User: What surface does this nanobody cover on its target, a DUF4325 domain-containing protein?

Target: MGDRHVFEDSQDERGSRRYADAYLDGDGRLVLSIHDLGPVVEDFFGCFEYESFTTFSVEQTTRLRADLGEDLIAAIGERFASQRELAEYAAALVGSGEHWSRAGD

Starting nanobody: EVQLVESGGGLVQAGGSLRLSCAASGFTVSNYDMGWYRQAPGKQRVVVASIFTGGSTKYPDSVKGRFTISRDNAKNTVYLQMNSLKPEDTAVYYCAKKDPKLSIDGFHWGQGTQVTVSS

Modelled complex:
Amino acid sequence: MGDRHVFEDSQDERGSRRYADAYLDGDGRLVLSIHDLGPVVEDFFGCFEYESFTTFSVEQTTRLRADLGEDLIAAIGERFASQRELAEYAAALVGSGEHWSRAGD
Amino acid sequence: EVQLVESGGGLVQAGGSLRLSCAASGFTVSNYDMGWYRQAPGKQRVVVASIFTGGSTKYPDSVKGRFTISRDNAKNTVYLQMNSLKPEDTAVYYCAKKDPKLSIDGFHWGQGTQVTVSS
């Protein structure tokens, strides 16, 4: 549990895997992450593995904590059913986080 | 509002080259995963190039070594350089702003540009 809420840890019938979560990093920033593997990644991106991270600044995270609750990760887990819902809510309230992604081999 | 406008398509002889452009508005191209897709008549739309916010690029084997995706952040534009074109490359080419959650519902698409490669 700790500093992490898992929104999704699933496998589809073709064997594609998705892991999606939210956590606080070592600098106190809220991070939304996605790790995808398998055939679905090949269909959409032409590669084997996809990782993405959306990182909110310390200031953005502080504003989110003030709105959602002092235990931010617990509050996120209670309020949002999906990472997409959280991402849309957070962006509207505090602005978009910084997005980074990569493809694996 | 998000808009993507493709241009640069046309008729070209086999072995030739074309450069497609995707002018974007309503968002900054460097902040999102972008891609080029193509659709031949009666076939599914398939990926031909991806560029990720981290800077990496990926291509299916059918076009690897012939096609290159790039972006020009000052012009907010994504490009597809297509070399050594083959009749099999004939299709409508689409630019896409990708959803990091791999959801097709989250993609924004342009109207497409026709590429026709003659023998």
């Amino acid at each position: 549990m700790g500093d992490r809420h898992v929104f999704e840890d699933s496998q589809d019938e073709r064997g594609s895997r998705r892991y999606a979560d939210a956590y606080l990093d070592g600098d106190g920033r809220l991070v939304l992450s996605i790790h995808d593997l398998g055939p679905v990644v090949e269909d959409f991106f032409g590669c084997f593995e996809y990782e993405s991270f959306t990182t909110f600044s310390v200031e953005q995270t502080t504003r989110l904590r003030a709105d959602l609750g002092e235990d931010l990760i617990a509050a996120i887990g209670e309020r949002f059913a999906s990472q997409r819902e959280l991402a849309e809510y957070a962006a509207a309230l505090v602005g978009s986080g910084e997005h980074w992604s990569r493809a694996g081999d | 509002e998000v808009q993507l406008v493709e241009s640069g398509g046309g008729l070209v002889q086999a072995g030739g080259s074309l450069r497609l452009s995707c002018a974007a508005s309503g968002f900054t191209v460097s902040n999102y995963d972008m891609g080029w897709y193509r659709q031949a008549p009666g076939k599914q739309r398939v990926v031909v190039a991806s560029i990720f916010t981290g800077g990496s690029t990926k291509y299916p084997d059918s076009v690897k070594g012939r096609f290159t995706i790039s972006r020009d952040n000052a012009k907010n534009t994504v490009y597809l350089q297509m070399n050594s074109l083959k009749p099999e490359d004939t299709a409508v080419y689409y630019c896409a702003k990708k959803d990091p959650k791999l959801s097709i519902d989250g993609f924004h698409w342009g109207q497409g540009t026709q590429v026709t490669v003659s023998s």

Expert: It covers a hydrophobic helical patch around target Phe44 and Phe45, the neighbouring strands carrying Arg18, Asp36 and Tyr50, and the stretch from His99 to Asp105. Numbering is sequential along each chain and follows no antibody scheme. All structures and binding effects here are computed, not measured.

Each design is built on and compared with the template, the best design so far.

User: Does K58R, in CDR2, make the nanobody a weaker binder?

Expert: No, a stronger one is predicted. Like the lysine, binder Arg58 lies against target Cys47 and Ala103 and forms a salt bridge with target Asp105. It adds a hydrogen bond to the backbone of Ala103, so the extra donors of its guanidinium group probably help. This design becomes the template.

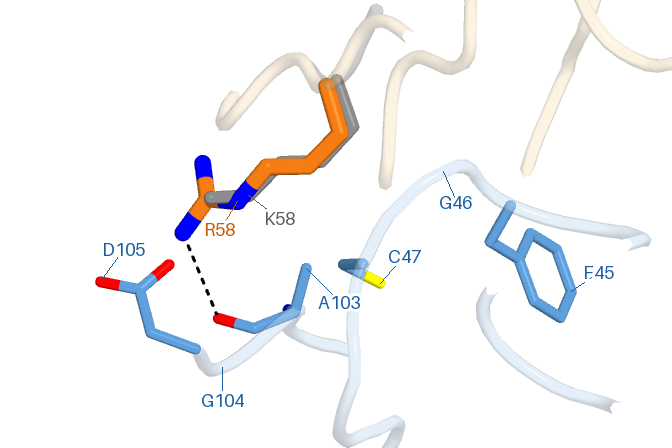
K58R near target Cys47, Ala103 and Asp105, with the old side chain gray, the new one orange and target residues blue. Throughout, dashed lines are the polar contacts of just the one model drawn; a bond that most other predictions lack is treated as absent in the text.

User: How does D105N, in the binder's CDR3, affect the thermodynamic favourability of binding?

Expert: It is predicted to go down. Both side chains touch target Phe44, so the contacts do not explain why removing the charge hurts. The template keeps its aspartate.

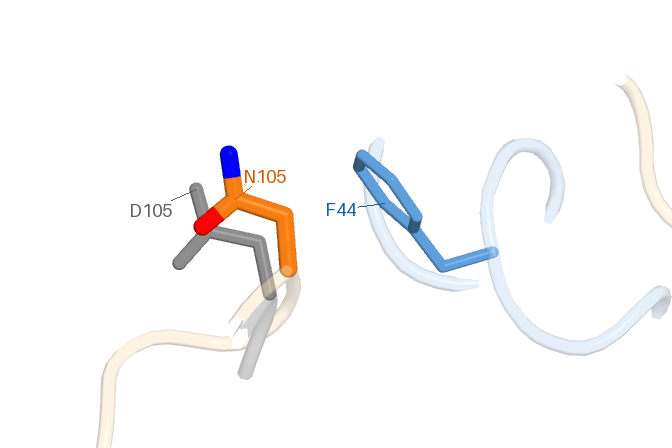
The binder's D105N edit beside target Phe44.

User: Suppose F52Y in CDR2 and F107W in CDR3 were present. Would this be a poorer binder?

Expert: Yes, a far poorer one by prediction, and both edits are dropped. In the template, binder Phe52 nestles among target Phe45, Tyr50, Arg102 and Ala103, while binder Phe107 meets target Phe44 and Phe45. The new design cannot be placed reliably. An added hydroxyl or a larger ring may crowd these sites, but neither edit can be singled out.

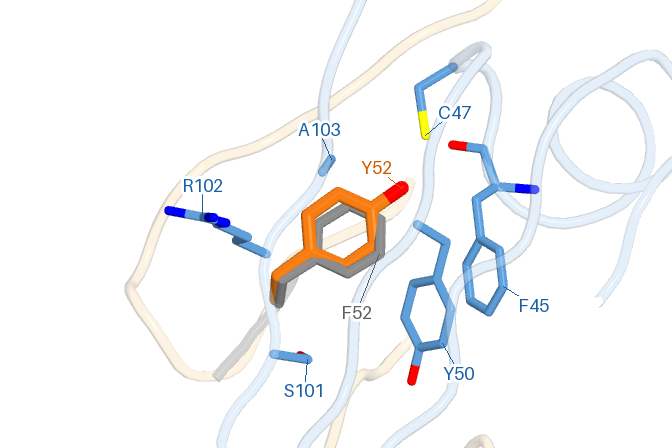
F52Y laid onto the template's pose, among target Phe45, Tyr50, Arg102 and Ala103.

User: Does D33Q, in CDR1, weaken binding?

Expert: Yes, predicted binding is far weaker. Binder Asp33 hydrogen-bonds to target Tyr50 and Ser101, and with glutamine no dependable binding geometry emerges. A short, charged acceptor probably fits between these partners better than a longer, neutral amide. Asp33 stays.

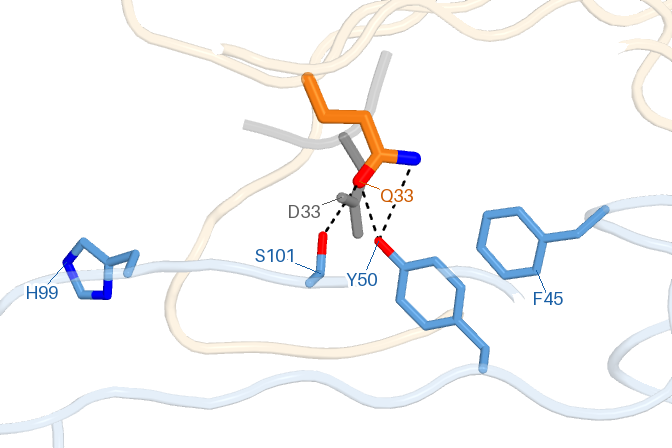
D33Q near target Tyr50, His99 and Ser101.

User: What do K101R and I104L, both in CDR3, do to the favourability of binding?

Expert: It goes up in the prediction. Binder Lys101 touches only target Ala87 in the template, whereas arginine also lies along Arg84 and hydrogen-bonds to Thr54 and Gln83. Binder Leu104 keeps the isoleucine's contacts with target Val40 and Val41, trading Asp36 and Phe45 for Phe44. Binder Pro100 also settles against target Tyr50 and Ser52. The new hydrogen bonds and the repacking could each contribute, and both edits enter the template.

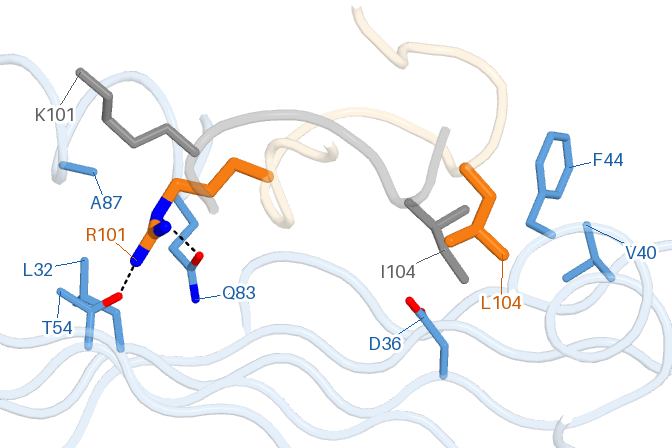
K101R and I104L with target Val40, Phe44, Thr54, Gln83 and Ala87.

User: Suppose the design carried N31Q in CDR1 and F52N in CDR2. Would it bind more poorly?

Expert: Yes, it is expected to bind far more poorly, and it has no trustworthy pose. Binder Asn31 only grazes target His99, while binder Phe52 is surrounded by target Phe45, Tyr50, Arg102 and Ala103. Replacing that ring with a small polar group is the likelier cause, though the edits are not separated. The template stands.

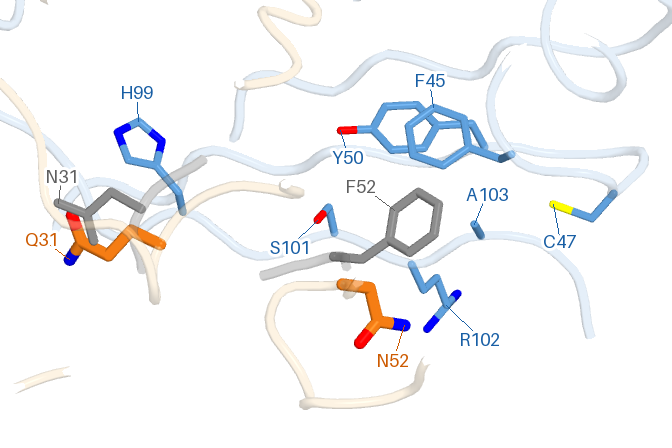
F52N and N31Q with target Phe45, Tyr50, His99 and Ala103.

User: Do R58H, R101Y and L104G together make a weaker binder?

Expert: No, computed binding is about unchanged. Binder His58 keeps target Cys47, loses Ala103, and replaces the salt bridge with hydrogen bonds to target Asp105 and the Gly46 backbone. Binder Tyr101 retains only target Ala87, binder Gly104 just brushes target Arg18 and Phe44, and binder Pro100 loses its hold on target Arg18, Tyr50 and Ser52. The contacts do not explain why these losses cost so little. With no gain, the template remains.

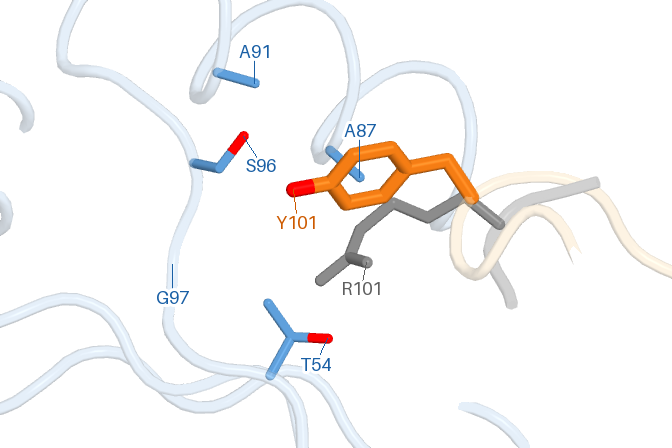
R101Y near target Thr54 and Ala87, with the template laid onto the new pose.

User: How is the favourability of binding affected by P100F, in CDR3?

Expert: It is predicted to rise. Binder Pro100 touches target Tyr50 and Ser52, with a backbone hydrogen bond to Arg18. The phenylalanine rests instead against target Arg84 and Glu88, and binder Leu102 gains target Val40 and Val41. The added packing may outweigh the hydrogen bonds lost by binder Ser50, Arg58 and Arg101. Phe100 joins the template.

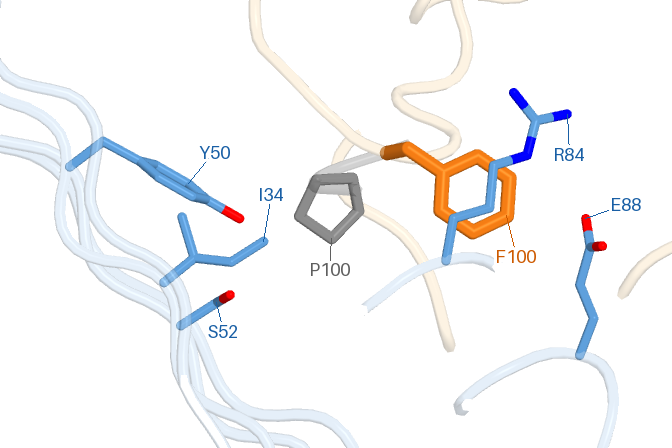
P100F among target Tyr50, Ser52, Arg84 and Glu88.

User: Suppose K98I and L102I were present in CDR3. Would binding be poorer?

Expert: Yes, poorer in the prediction. Binder Lys98 lies against target Phe45 and Tyr50, but isoleucine reaches only Phe45. Binder Leu102 covers target Asp36, Val40, Val41, Phe44 and Phe45, with a backbone hydrogen bond to Arg18. The pose shifts, leaving Ile102 on target Arg84 alone. Lost hydrophobic packing is a plausible cost, and this design is set aside.

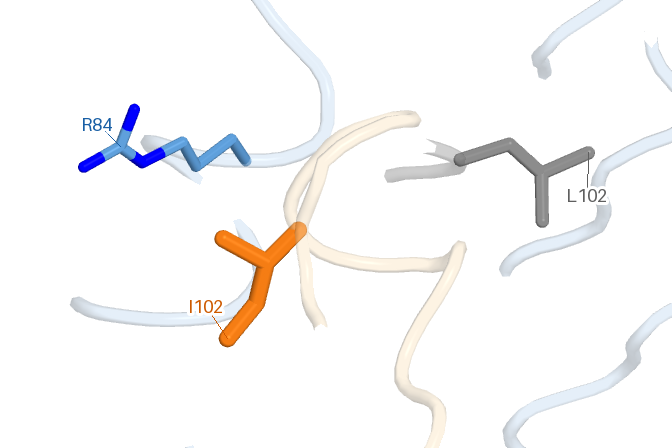
L102I beside target Arg84, with the template laid onto the new pose.

User: Does pairing N31T with K98I weaken binding?

Expert: Yes, modelled binding is weaker. Binder position 31 hardly meets target His99 with either side chain. Binder Ile98 again misses target Tyr50, and binder Asp33 stops packing against it too, so looser coverage of that ring may be responsible. The template is unchanged.

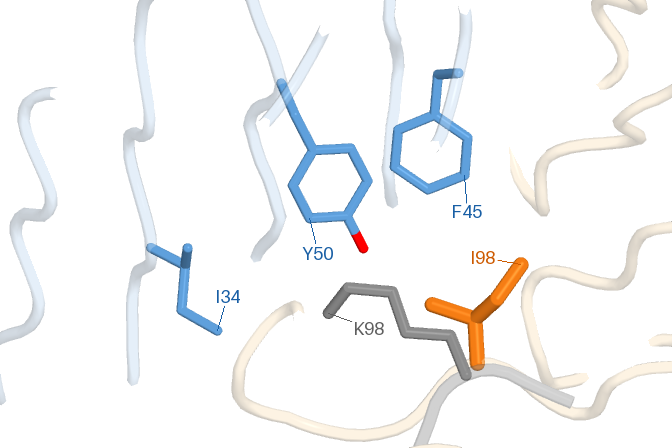
K98I with target Ile34, Phe45 and Tyr50.

User: How does K98I alone affect the favourability of binding?

Expert: It is computed to fall, so the template stands. Isoleucine keeps target Phe45 but loses Tyr50, suggesting that lysine's longer chain spans the two rings better in this loop. Binder Asp99 gains a salt bridge with target Arg84, apparently too little to compensate.

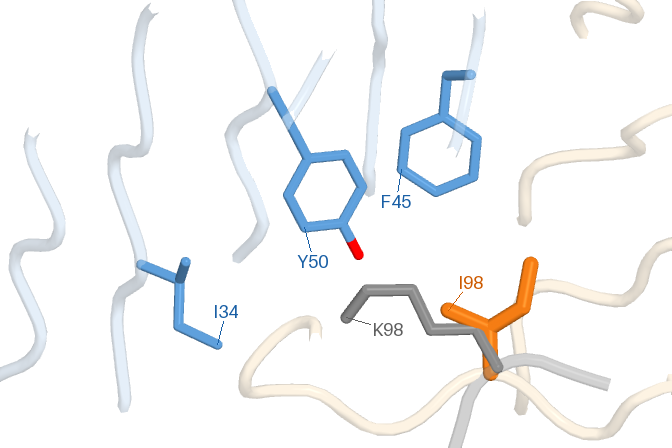
K98I near target Ile34, Phe45 and Tyr50.

User: Suppose the current template carried D105N. Would it become a poorer binder?

Expert: Yes, a far poorer one is predicted, and the edit is dropped. Neither side chain at binder position 105 touches the target consistently here. Elsewhere some contacts form and others break, including the hydrogen bond from binder Thr53 to target His99. The charge may help shape CDR3, but direct contacts cannot account for the drop.

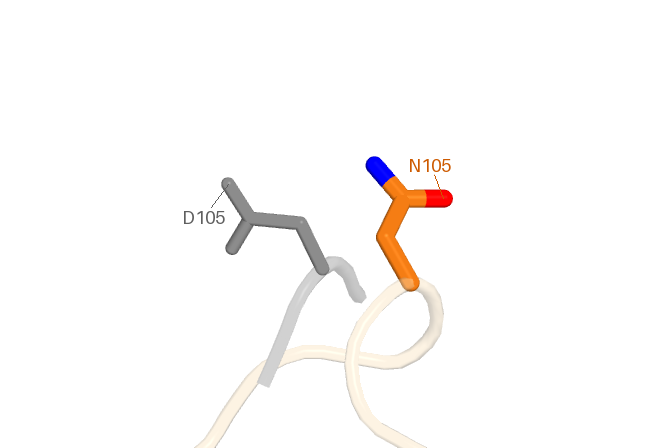
The binder's D105N edit, with no target residue close enough to draw.

User: Does L102I by itself make a weaker binder?

Expert: Yes, a much weaker one by prediction. Binder Ile102 covers the same patch as leucine and adds target Tyr50, but loses the backbone hydrogen bond to target Arg18. Binder Lys98 also leaves target Tyr50, and binder Phe100 leaves target Arg84. Branching next to the backbone may strain this version of the loop. The template keeps leucine.

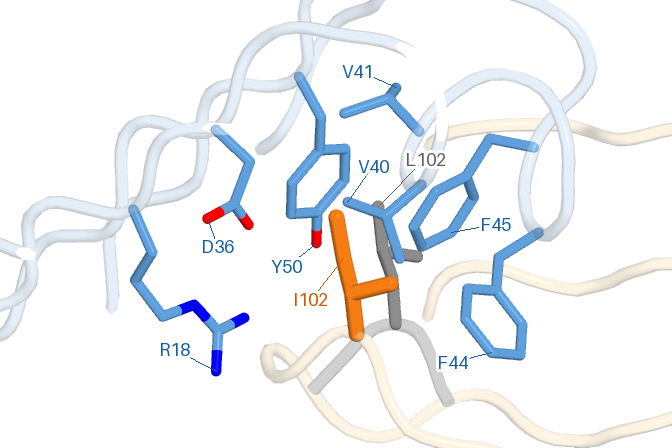
L102I among target Arg18, Asp36, Val40, Val41, Phe44 and Phe45.

User: How do K98I, L102I and S103G together affect the thermodynamic favourability of binding?

Expert: It is predicted to go up, and all three enter the template. Binder Ile98 touches only target Phe45, and binder Ile102 leaves the hydrophobic patch for target Arg84. Binder Phe100 now occupies that patch, gaining target Asp36 and a backbone hydrogen bond to Arg18. Binder Ser103 only skims target Phe44, and the glycine has no lasting contact.

S103G is all that separates this design from the unfavourable K98I and L102I pair, so it makes the difference in that setting. Glycine's backbone freedom plausibly lets CDR3 rearrange comfortably.

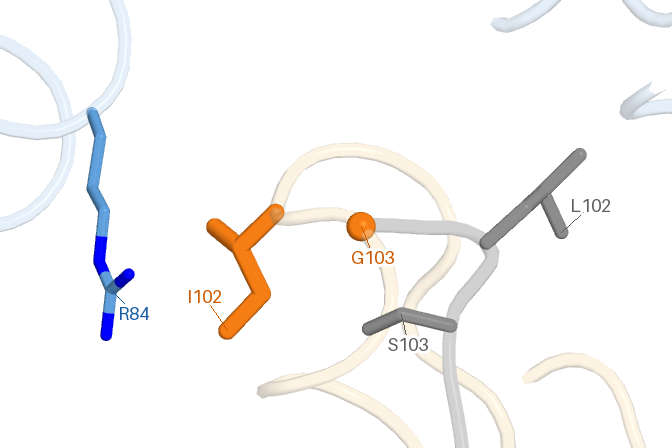
L102I and S103G with target Arg84, the previous template laid onto the new pose.

User: Suppose R101W were present. Would the nanobody bind more poorly?

Expert: Yes, far more poorly according to the prediction. Binder Arg101 now lies against target Ile34 and His99, hydrogen-bonding to Thr54 and, through its backbone, to Arg18. Tryptophan gives up all of these for target Arg84, and binder Phe100 loses target Arg18, Asp36 and Val40. The rigid indole probably cannot fit where the slender arginine does. Arg101 stays.

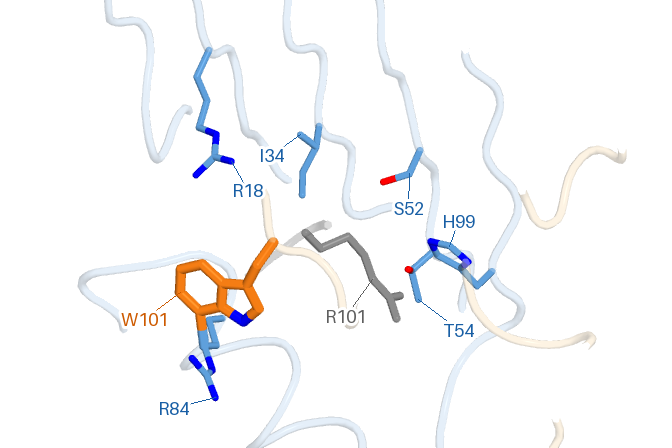
R101W with target Arg18, Ile34, Thr54, Arg84 and His99.

User: Does I102T weaken binding?

Expert: Yes, weaker binding is expected, so isoleucine stays. Both side chains rest on target Arg84, and some contacts are even gained elsewhere, leaving no clear explanation. The smaller, polar threonine may cover the arginine's aliphatic stem less well.

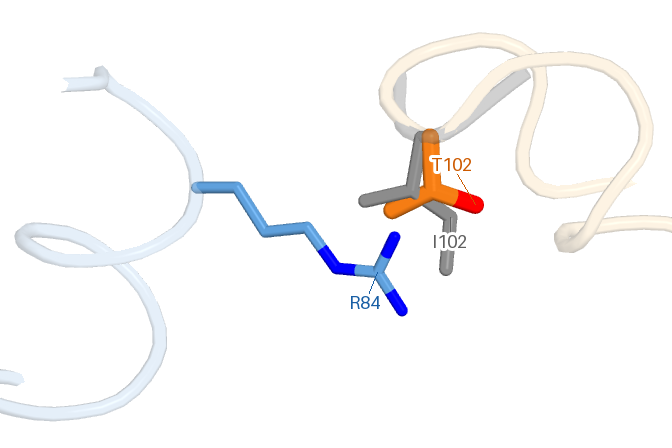
I102T beside target Arg84.

User: Which design is best overall?

Expert: The one carrying K58R, K98I, P100F, K101R, L102I, S103G and I104L. It is predicted to bind far better than the starting nanobody, with a confidently modelled interface.

Its sequence: EVQLVESGGGLVQAGGSLRLSCAASGFTVSNYDMGWYRQAPGKQRVVVASIFTGGSTRYPDSVKGRFTISRDNAKNTVYLQMNSLKPEDTAVYYCAKIDFRIGLDGFHWGQGTQVTVSS

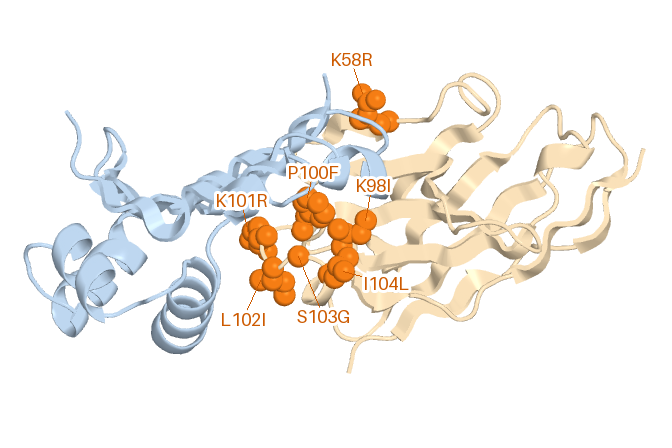
The whole final complex, target pale blue and binder pale orange, with side chains that differ from the start as orange spheres.

User: What does this target want from a binder?

Expert: Along the target's strands, the predictions favor a short acidic residue at binder position 33, bonding to target Tyr50 and Ser101, and phenylalanine at binder position 52. Binder Thr53 and Gly54 also hydrogen-bond to target Ser101, and arginine at binder position 58 pairs with target Asp105.

Around target Phe44 and Phe45, they favor hydrophobic cover, led by binder Phe100 with Val47, Ile98, Leu104 and Phe107. Elsewhere in CDR3, they favor Arg101 reaching target Thr54, isoleucine over threonine at binder position 102, and aspartate at binder position 105, which ends up in a salt bridge with target Arg84.

They disfavor the binder edits D33Q, D105N and R101W, and probably replacing Phe52, although that evidence comes only from paired edits. Isoleucines at binder positions 98 and 102 are favored only alongside Gly103, so edits in this loop are best judged in combination.